Side-chain substitutions in a nanobody against a FlgD Ig-like domain

The target is a FlgD Ig-like domain-containing protein from unclassified Elusimicrobiota, possibly a single domain of the full protein.

Target sequence: MAALAILCAGTLRAEGNPVQYLPGMAASGGLPREIITDLTNYPNPFDSRKPGMEGQTLISYMLAKDAKVSVEVYGLLGHRVRSWEFTAGANGGRQGSNLITWDGTNDAGRKVSKGGYLAQIVIETPETTVTAVRKIGVIH

Starting nanobody sequence: EVQLVESGGGLVQAGGSLRLSCVASGITDGLYAMAWYRQPPGNERDWVATILGDLTYYADSVKGRFTVSRDNAKNTLYLQMNSLEPEDTATYYCWDMLRQIWGQGTLVTVSS

Here is the predicted structure of the unmutated complex.
């Protein structure tokens, strides 16, 4: 089942806008906050052939509450290259800060080609599903 | 093997300040992605602050009062807590996000 998300021609199918937040989801302290904020990755672009931390990108985001989260990386033509799933309350699905590392490998462990990629973060709550995306560059 | 030890907790009057420290041992390449969480009595752990590279992030309840920082030469993460309120009473934990390791916590009690 494809959801509509249009960041890559013909292959992004996420319903609704990427990175769109649901107004009225309040964080503690009063003002409405989105369920996911501050989605970023560093370095971006990254050179996956470098040793150590320079050969990885750190995908970081904040969640307003514990939630089930799926993270998938796609090539710009829509092929999935890597995925993770996280349970609510553990890293990846924890209220507050979350960090996932990607070393530029696909599900088979092979380095991907240089180019643009999309990280899609899907947050599942009982009320709704929220999708956020981040463009990631791989250089060599 | 990496271990994290928090210190600096204690009893403080409302309006006061404390600085918490989290010393990491077994680290040779620095503290890149670190967070503070707190667990009030009888409640779940709540996120407080995160440092990621040069970027810092704070929960709304602590913005403007707390500052996270680190000293990589000492392998130490800090949380400067000012203008403390009774609602800040909790056990404070540091978390190394990259290595997925928690410290054992330090208790902060803020009396009115």
């Amino acid at each position: 089942m494809a959801a509509l998300a249009i960041l890559c021609a013909g292959t992004l199918r996420a319903e609704g806008n990427p990175v769109q937040y649901l107004p009225g989801m309040a964080a503690s302290g009063g003002l409405p906050r989105e369920i996911i904020t501050d989605l970023t990755n560093y370095p971006n672009p990254f050179d996956s052939r470098k040793p150590g931390m320079e050969g990885q990108t750190l995908i970081s985001y904040m969640l307003a509450k514990d939630a089930k989260v799926s993270v998938e990386v796609y090539g710009l033509l829509g092929h999935r290259v890597r995925s993770w799933e996280f349970t609510a309350g553990a890293n990846g699905g924890r209220q507050g800060s979350n960090l996932i590392t990607w070393d530029g490998t696909n599900d088979a462990g092979r380095k991907v080609s240089k180019g643009g990629y999309l990280a899609q973060i899907v947050i599942e709550t009982p009320e709704t599903t929220v999708t956020a995306v981040r463009k990631i560059g791989v250089i060599h | 093997e990496v271990q994290l030890v928090e210190s600096g907790g204690g009893l403080v009057q409302a309006g006061g300040s404390l600085r918490l420290s989290c010393v990491a041992s077994g680290i040779t390449d620095g503290l890149y992605a670190m967070a503070w969480y707190r667990q009030p009595p009888g409640n779940e752990r709540d996120w407080v602050a995160t440092i990621l590279g040069d970027l810092t992030y704070y929960a709304d309840s602590v913005k403007g009062r707390f500052t996270v920082s680190r000293d990589n030469a000492k392998n130490t993460l800090y949380l400067q807590m000012n203008s403390l309120e009774p609602e800040d009473t909790a056990t404070y934990y540091c978390w190394d996000m990259l290595r997925q390791i928690w410290g054992q916590g330090t208790l902060v009690t803020v009396s009115s």

The site is a face of beta strands, bordered by loops and by a helix carrying target Met53. Numbering runs sequentially along each chain, not by an antibody scheme. All structures and binding effects here are computed predictions, not measurements. Each variant is compared with the parent sequence, the best design up to that point.

Y32R/T50S is predicted to impair binding. In the parent, CDR1 Tyr32 has no stable target contact, while CDR2 Thr50 rests against target Met62 and hydrogen-bonds to Ser97. Serine keeps a hydroxyl but lacks the methyl group, and arginine adds charge. The variant cannot be placed reliably, so the cause remains open.

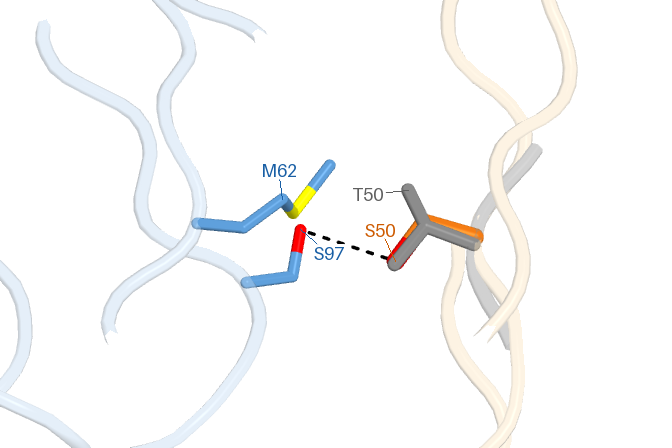
T50S near target Met62 and Ser97, with the old side chain gray, the new one orange and target residues blue. Each close-up shows one of several predicted models, with close polar atoms joined by dashes; a bond that most other predictions lack is treated as absent in the text.

With Y32H/L52I, predicted binding is reduced. CDR2 Leu52 only grazes target Leu58, Ser60 and Leu99, and isoleucine moves its branch nearer the backbone, while histidine shrinks the ring at 32. The modelled complex is too uncertain to explain the loss.

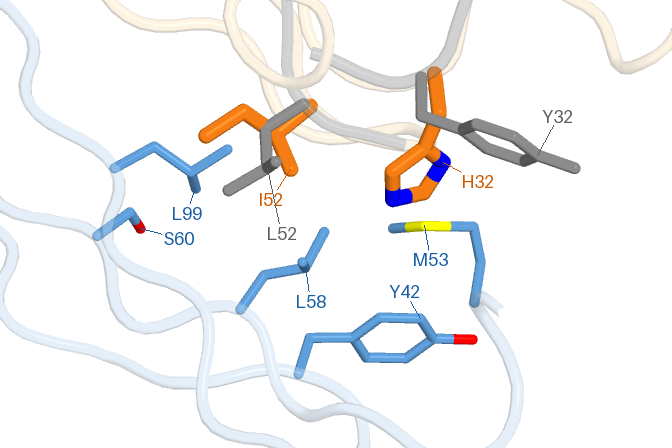
Y32H/L52I with target Tyr42, Met53, Leu58, Ser60 and Leu99.

D29H/L98Y is computed to be favorable. CDR3 Leu98 lies against target Met53, Leu58 and Leu99. Tyrosine keeps the first two, reaches Thr101 and hydrogen-bonds to Gln56, suggesting that a ring with a polar tip suits this greasy patch and its polar rim. CDR1 position 29 has no lasting contact either way, though its contribution is not separately tested. Both substitutions enter the parent.

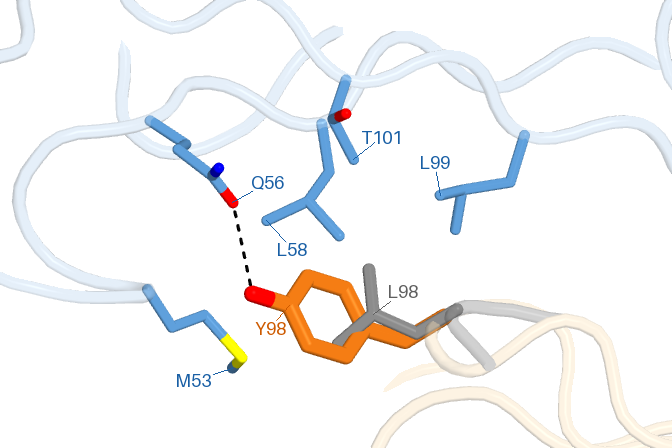
L98Y with target Met53, Gln56, Leu58, Leu99 and Thr101.

Predicted affinity falls sharply with A33N/Y98N. Small polar amides replace both the Tyr98 ring and CDR1 Ala33, which brushes target Leu99. Asparagine is probably a poor partner for these nonpolar surfaces, but no dependable binding geometry emerges.

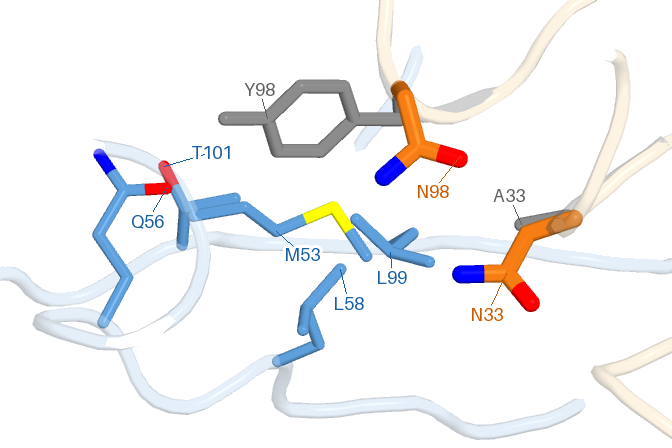
A33N/Y98N laid onto the parent's pose, with target Met53, Gln56, Leu58 and Leu99.

G53T is predicted to improve binding. Glycine at this CDR2 position makes no persistent contact, whereas threonine meets target Tyr42. The added surface against that ring likely explains the gain, and Thr53 is carried forward.

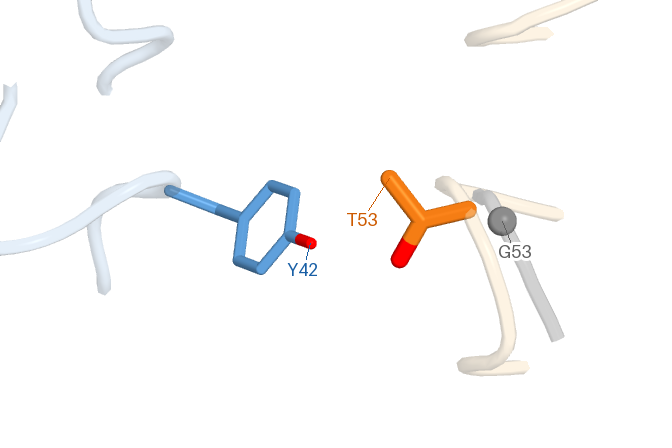
G53T beside target Tyr42.

For A33G/Y98A, the predicted effect is strongly negative. The binder gives up the methyl group near target Leu99, along with the ring and hydroxyl that engage Met53, Leu58, Thr101 and Gln56. Lost packing is plausible, although the variant's placement is uncertain.

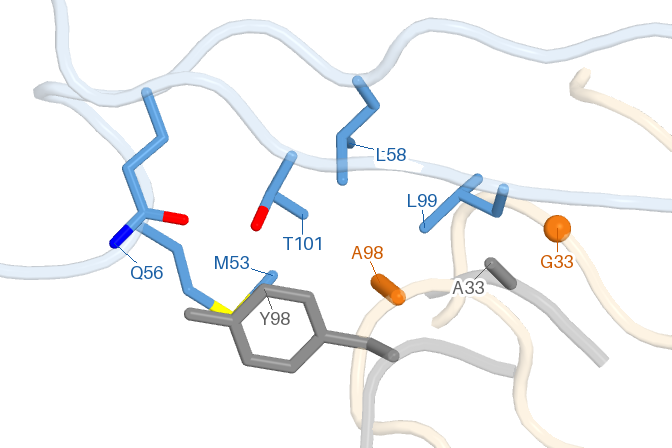
A33G/Y98A with target Met53, Gln56, Leu58, Leu99 and Thr101.

Predicted affinity rises with L52F/Y57N. Where leucine skims target Ser60 and Leu99, Phe52 settles across Thr40, Tyr42, Leu58, Ser60 and Leu99. Also in CDR2, Asn57 trades tyrosine's packing against target Asp38 and Met62 for a glancing contact with Asp38, and binder Thr50 loses Met62. The broad phenyl contact may outweigh these losses. Both substitutions are kept.

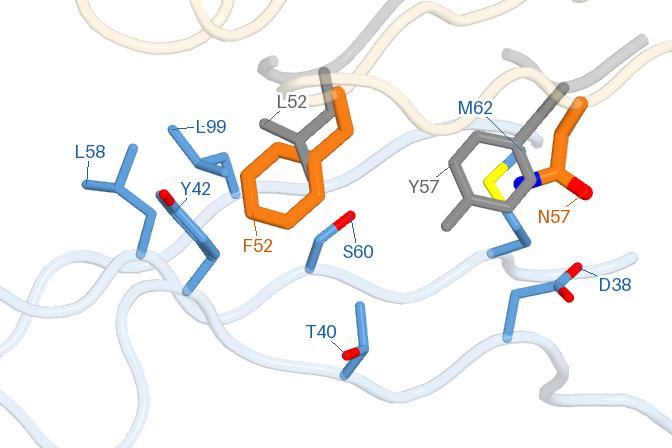
L52F/Y57N with target Asp38, Thr40, Tyr42, Leu58, Ser60, Met62 and Leu99.

Y98L, a return to the starting residue, is predicted to impair binding severely. Leucine retains target Met53 and Leu99 but loses Leu58, Thr101 and the Gln56 hydrogen bond. This single substitution shows that tyrosine itself matters in the model, and that hydrophobicity alone does not suffice.

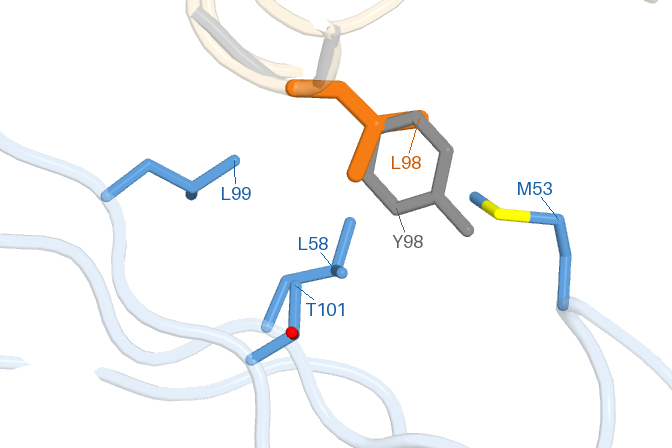
Y98L with the parent laid onto the new pose, showing target Met53, Leu58, Leu99 and Thr101.

F52G/Y98A is computed to be highly unfavorable. It removes two binder rings that together cover the target from Thr40 and Tyr42 to Met53 and Thr101. Too little surface may remain to anchor these loops, and the model finds no convincing arrangement.

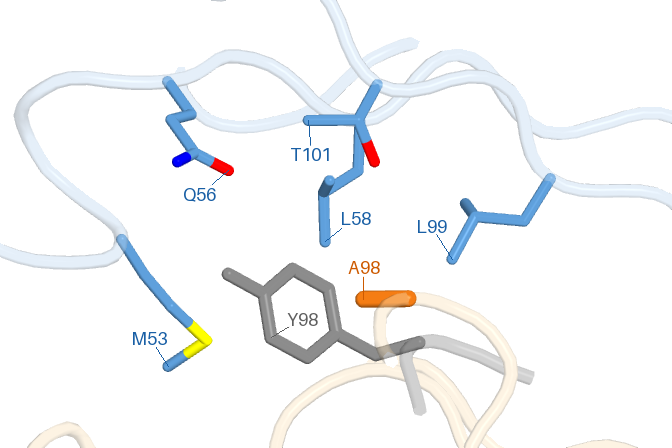
Y98A with target Met53, Gln56, Leu58, Leu99 and Thr101.

With Q100D, predicted binding is improved. CDR3 Gln100 leans on target Asn91, whereas the shorter, negatively charged aspartate scarcely reaches it, and binder Tyr98 loses contact with target Leu99. These contacts do not explain the gain. Asp100 joins the parent.

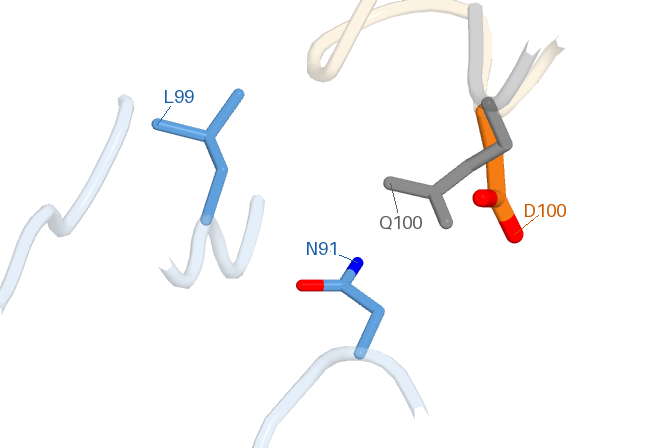
Q100D with target Asn91 and Leu99.

N57P/Y98S greatly reduces predicted binding. Pro57 contacts target Met62, which asparagine only brushes, but Ser98 holds no stable contact and binder Ala33 loses target Leu99. Serine's hydroxyl is presumably too near the backbone to stand in for tyrosine's, though proline may also contribute.

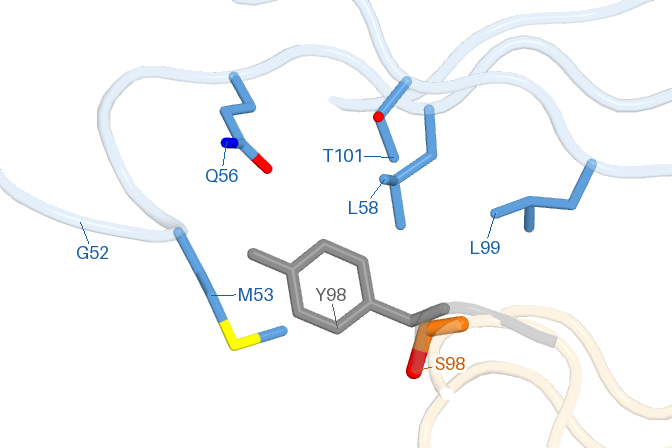
Y98S with target Met53, Gln56, Leu58, Leu99 and Thr101.

The predicted effect of Y32W/Y98F is markedly negative. Binder Tyr32 by now touches target Met53, as does tryptophan. Phe98 preserves the Met53, Leu58 and Thr101 contacts but cannot hydrogen-bond to Gln56, and binder Ala33 again loses target Leu99. The missing hydroxyl is a plausible cause, but its effect cannot be separated from that of the bulkier Trp32.

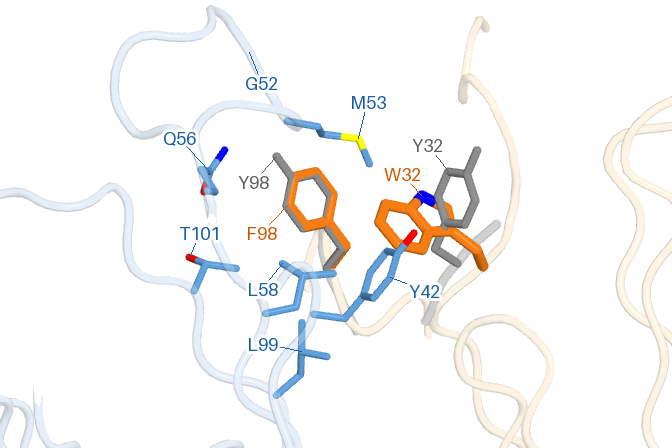
Y32W/Y98F with target Tyr42, Met53, Gln56, Leu58 and Thr101.

Predicted affinity falls with T50Y. Threonine hydrogen-bonds to target Ser97, whereas tyrosine reaches Met62 and bonds to Asp38 instead. Binder Asn57 also bonds to Asp38 and Tyr98 regains target Leu99, while binder Met97 loses target Asn98. The new contacts apparently fail to compensate for the weaker hold on the Ser97 strand.

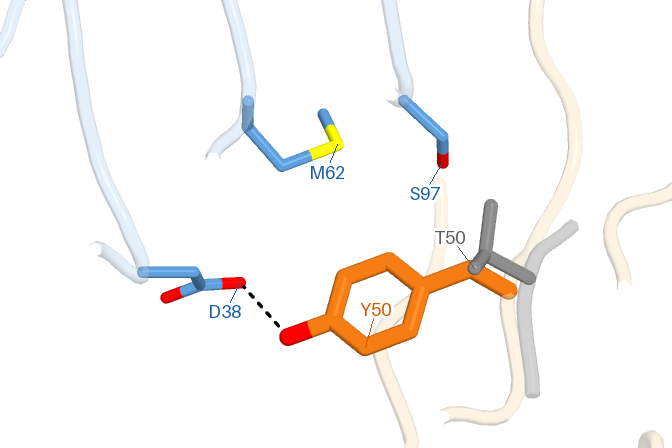
T50Y with target Asp38, Met62 and Ser97.

F52I/Y98I is computed to be unfavorable. Ile52 loses target Thr40 and Tyr42 and only skims Leu58, Ser60 and Leu99, while Ile98 keeps just Met53. Binder Trp47 and Trp95 lose interactions with target Ser97, though binder Asn57 gains a hydrogen bond to Asp38. Branched side chains seem to span less of this face than rings. The contacts leave unexplained why this loss is milder than with Y98L.

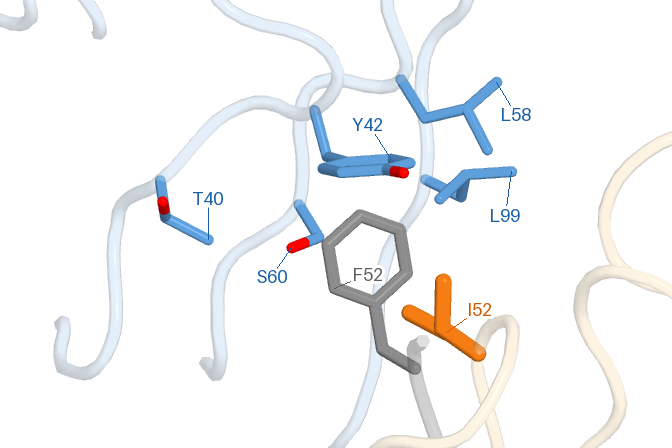
F52I with target Thr40, Tyr42, Leu58, Ser60 and Leu99.

For Y32I/N57Y, the predicted effect is positive. Ile32 extends tyrosine's Met53 contact to target Tyr42 and Leu58, and the restored Tyr57 lies against Asp38 and Met62 where asparagine hardly reaches. Both add nonpolar contact, so either or both may be responsible. The pair is carried forward.

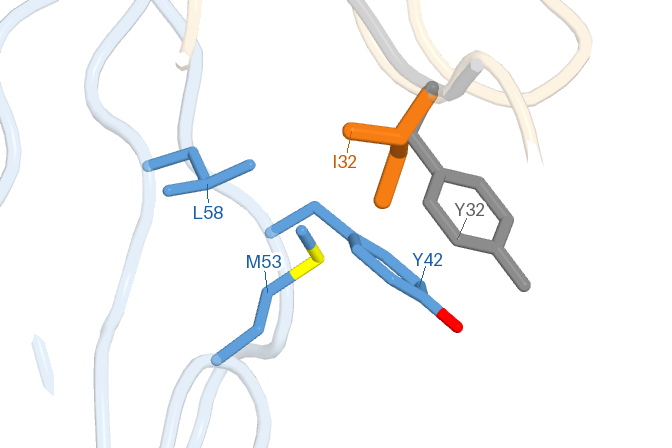
Y32I with target Tyr42, Met53 and Leu58.

Y98D is predicted to impair binding drastically. A short carboxylate replaces the ring that contacts target Met53, Gln56, Leu58 and Thr101. Burying charge beside methionine and leucine would be costly, although the variant yields no trustworthy complex to confirm this.

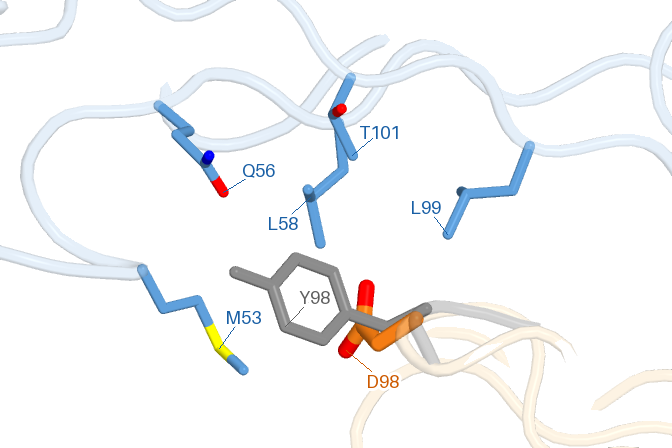
Y98D laid onto the parent's pose, with target Met53, Gln56, Leu58 and Thr101.

The best design carries D29H/Y32I/L52F/G53T/L98Y/Q100D. Its predicted binding is far better than the start's, and its interface is modelled with confidence.

Final sequence: EVQLVESGGGLVQAGGSLRLSCVASGITHGLIAMAWYRQPPGNERDWVATIFTDLTYYADSVKGRFTVSRDNAKNTLYLQMNSLEPEDTATYYCWDMYRDIWGQGTLVTVSS

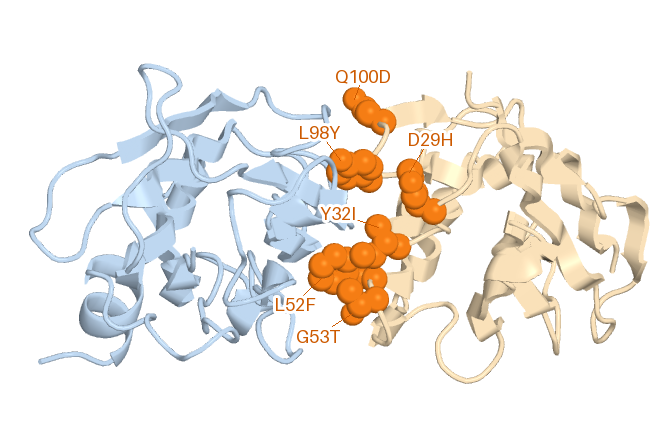
The final complex, with the target pale blue, the binder pale orange and side chains that differ from the start as orange spheres.

The predictions favor a binder that covers the nonpolar patch of target Tyr42, Met53, Leu58 and Leu99. The clearest preference is tyrosine at binder position 98, with its ring on the patch and a hydrogen bond to target Gln56. Phenylalanine at 52 and isoleucine at 32 extend this coverage, although each arrives with a second substitution. Threonine is favored at 53 beside target Tyr42 and at 50 for bonding to Ser97, while binder Tyr57 covers target Asp38 and Met62. Aspartate is preferred to glutamine at 100, for unclear reasons.

Several untested binder residues also carry the modelled interface. Tyr37, Trp47, Trp95, Met97 and Trp102 supply aromatic or nonpolar surface along target Arg94 to Leu99, with hydrogen bonds from Tyr37 and Trp47, and binder Asp60 forms a salt bridge with target Arg33. The predictions argue against small, aliphatic or acidic replacements at 98 and a bulky ring at 50. Less directly, they caution against losing the hydroxyl at 98 or the ring at 52.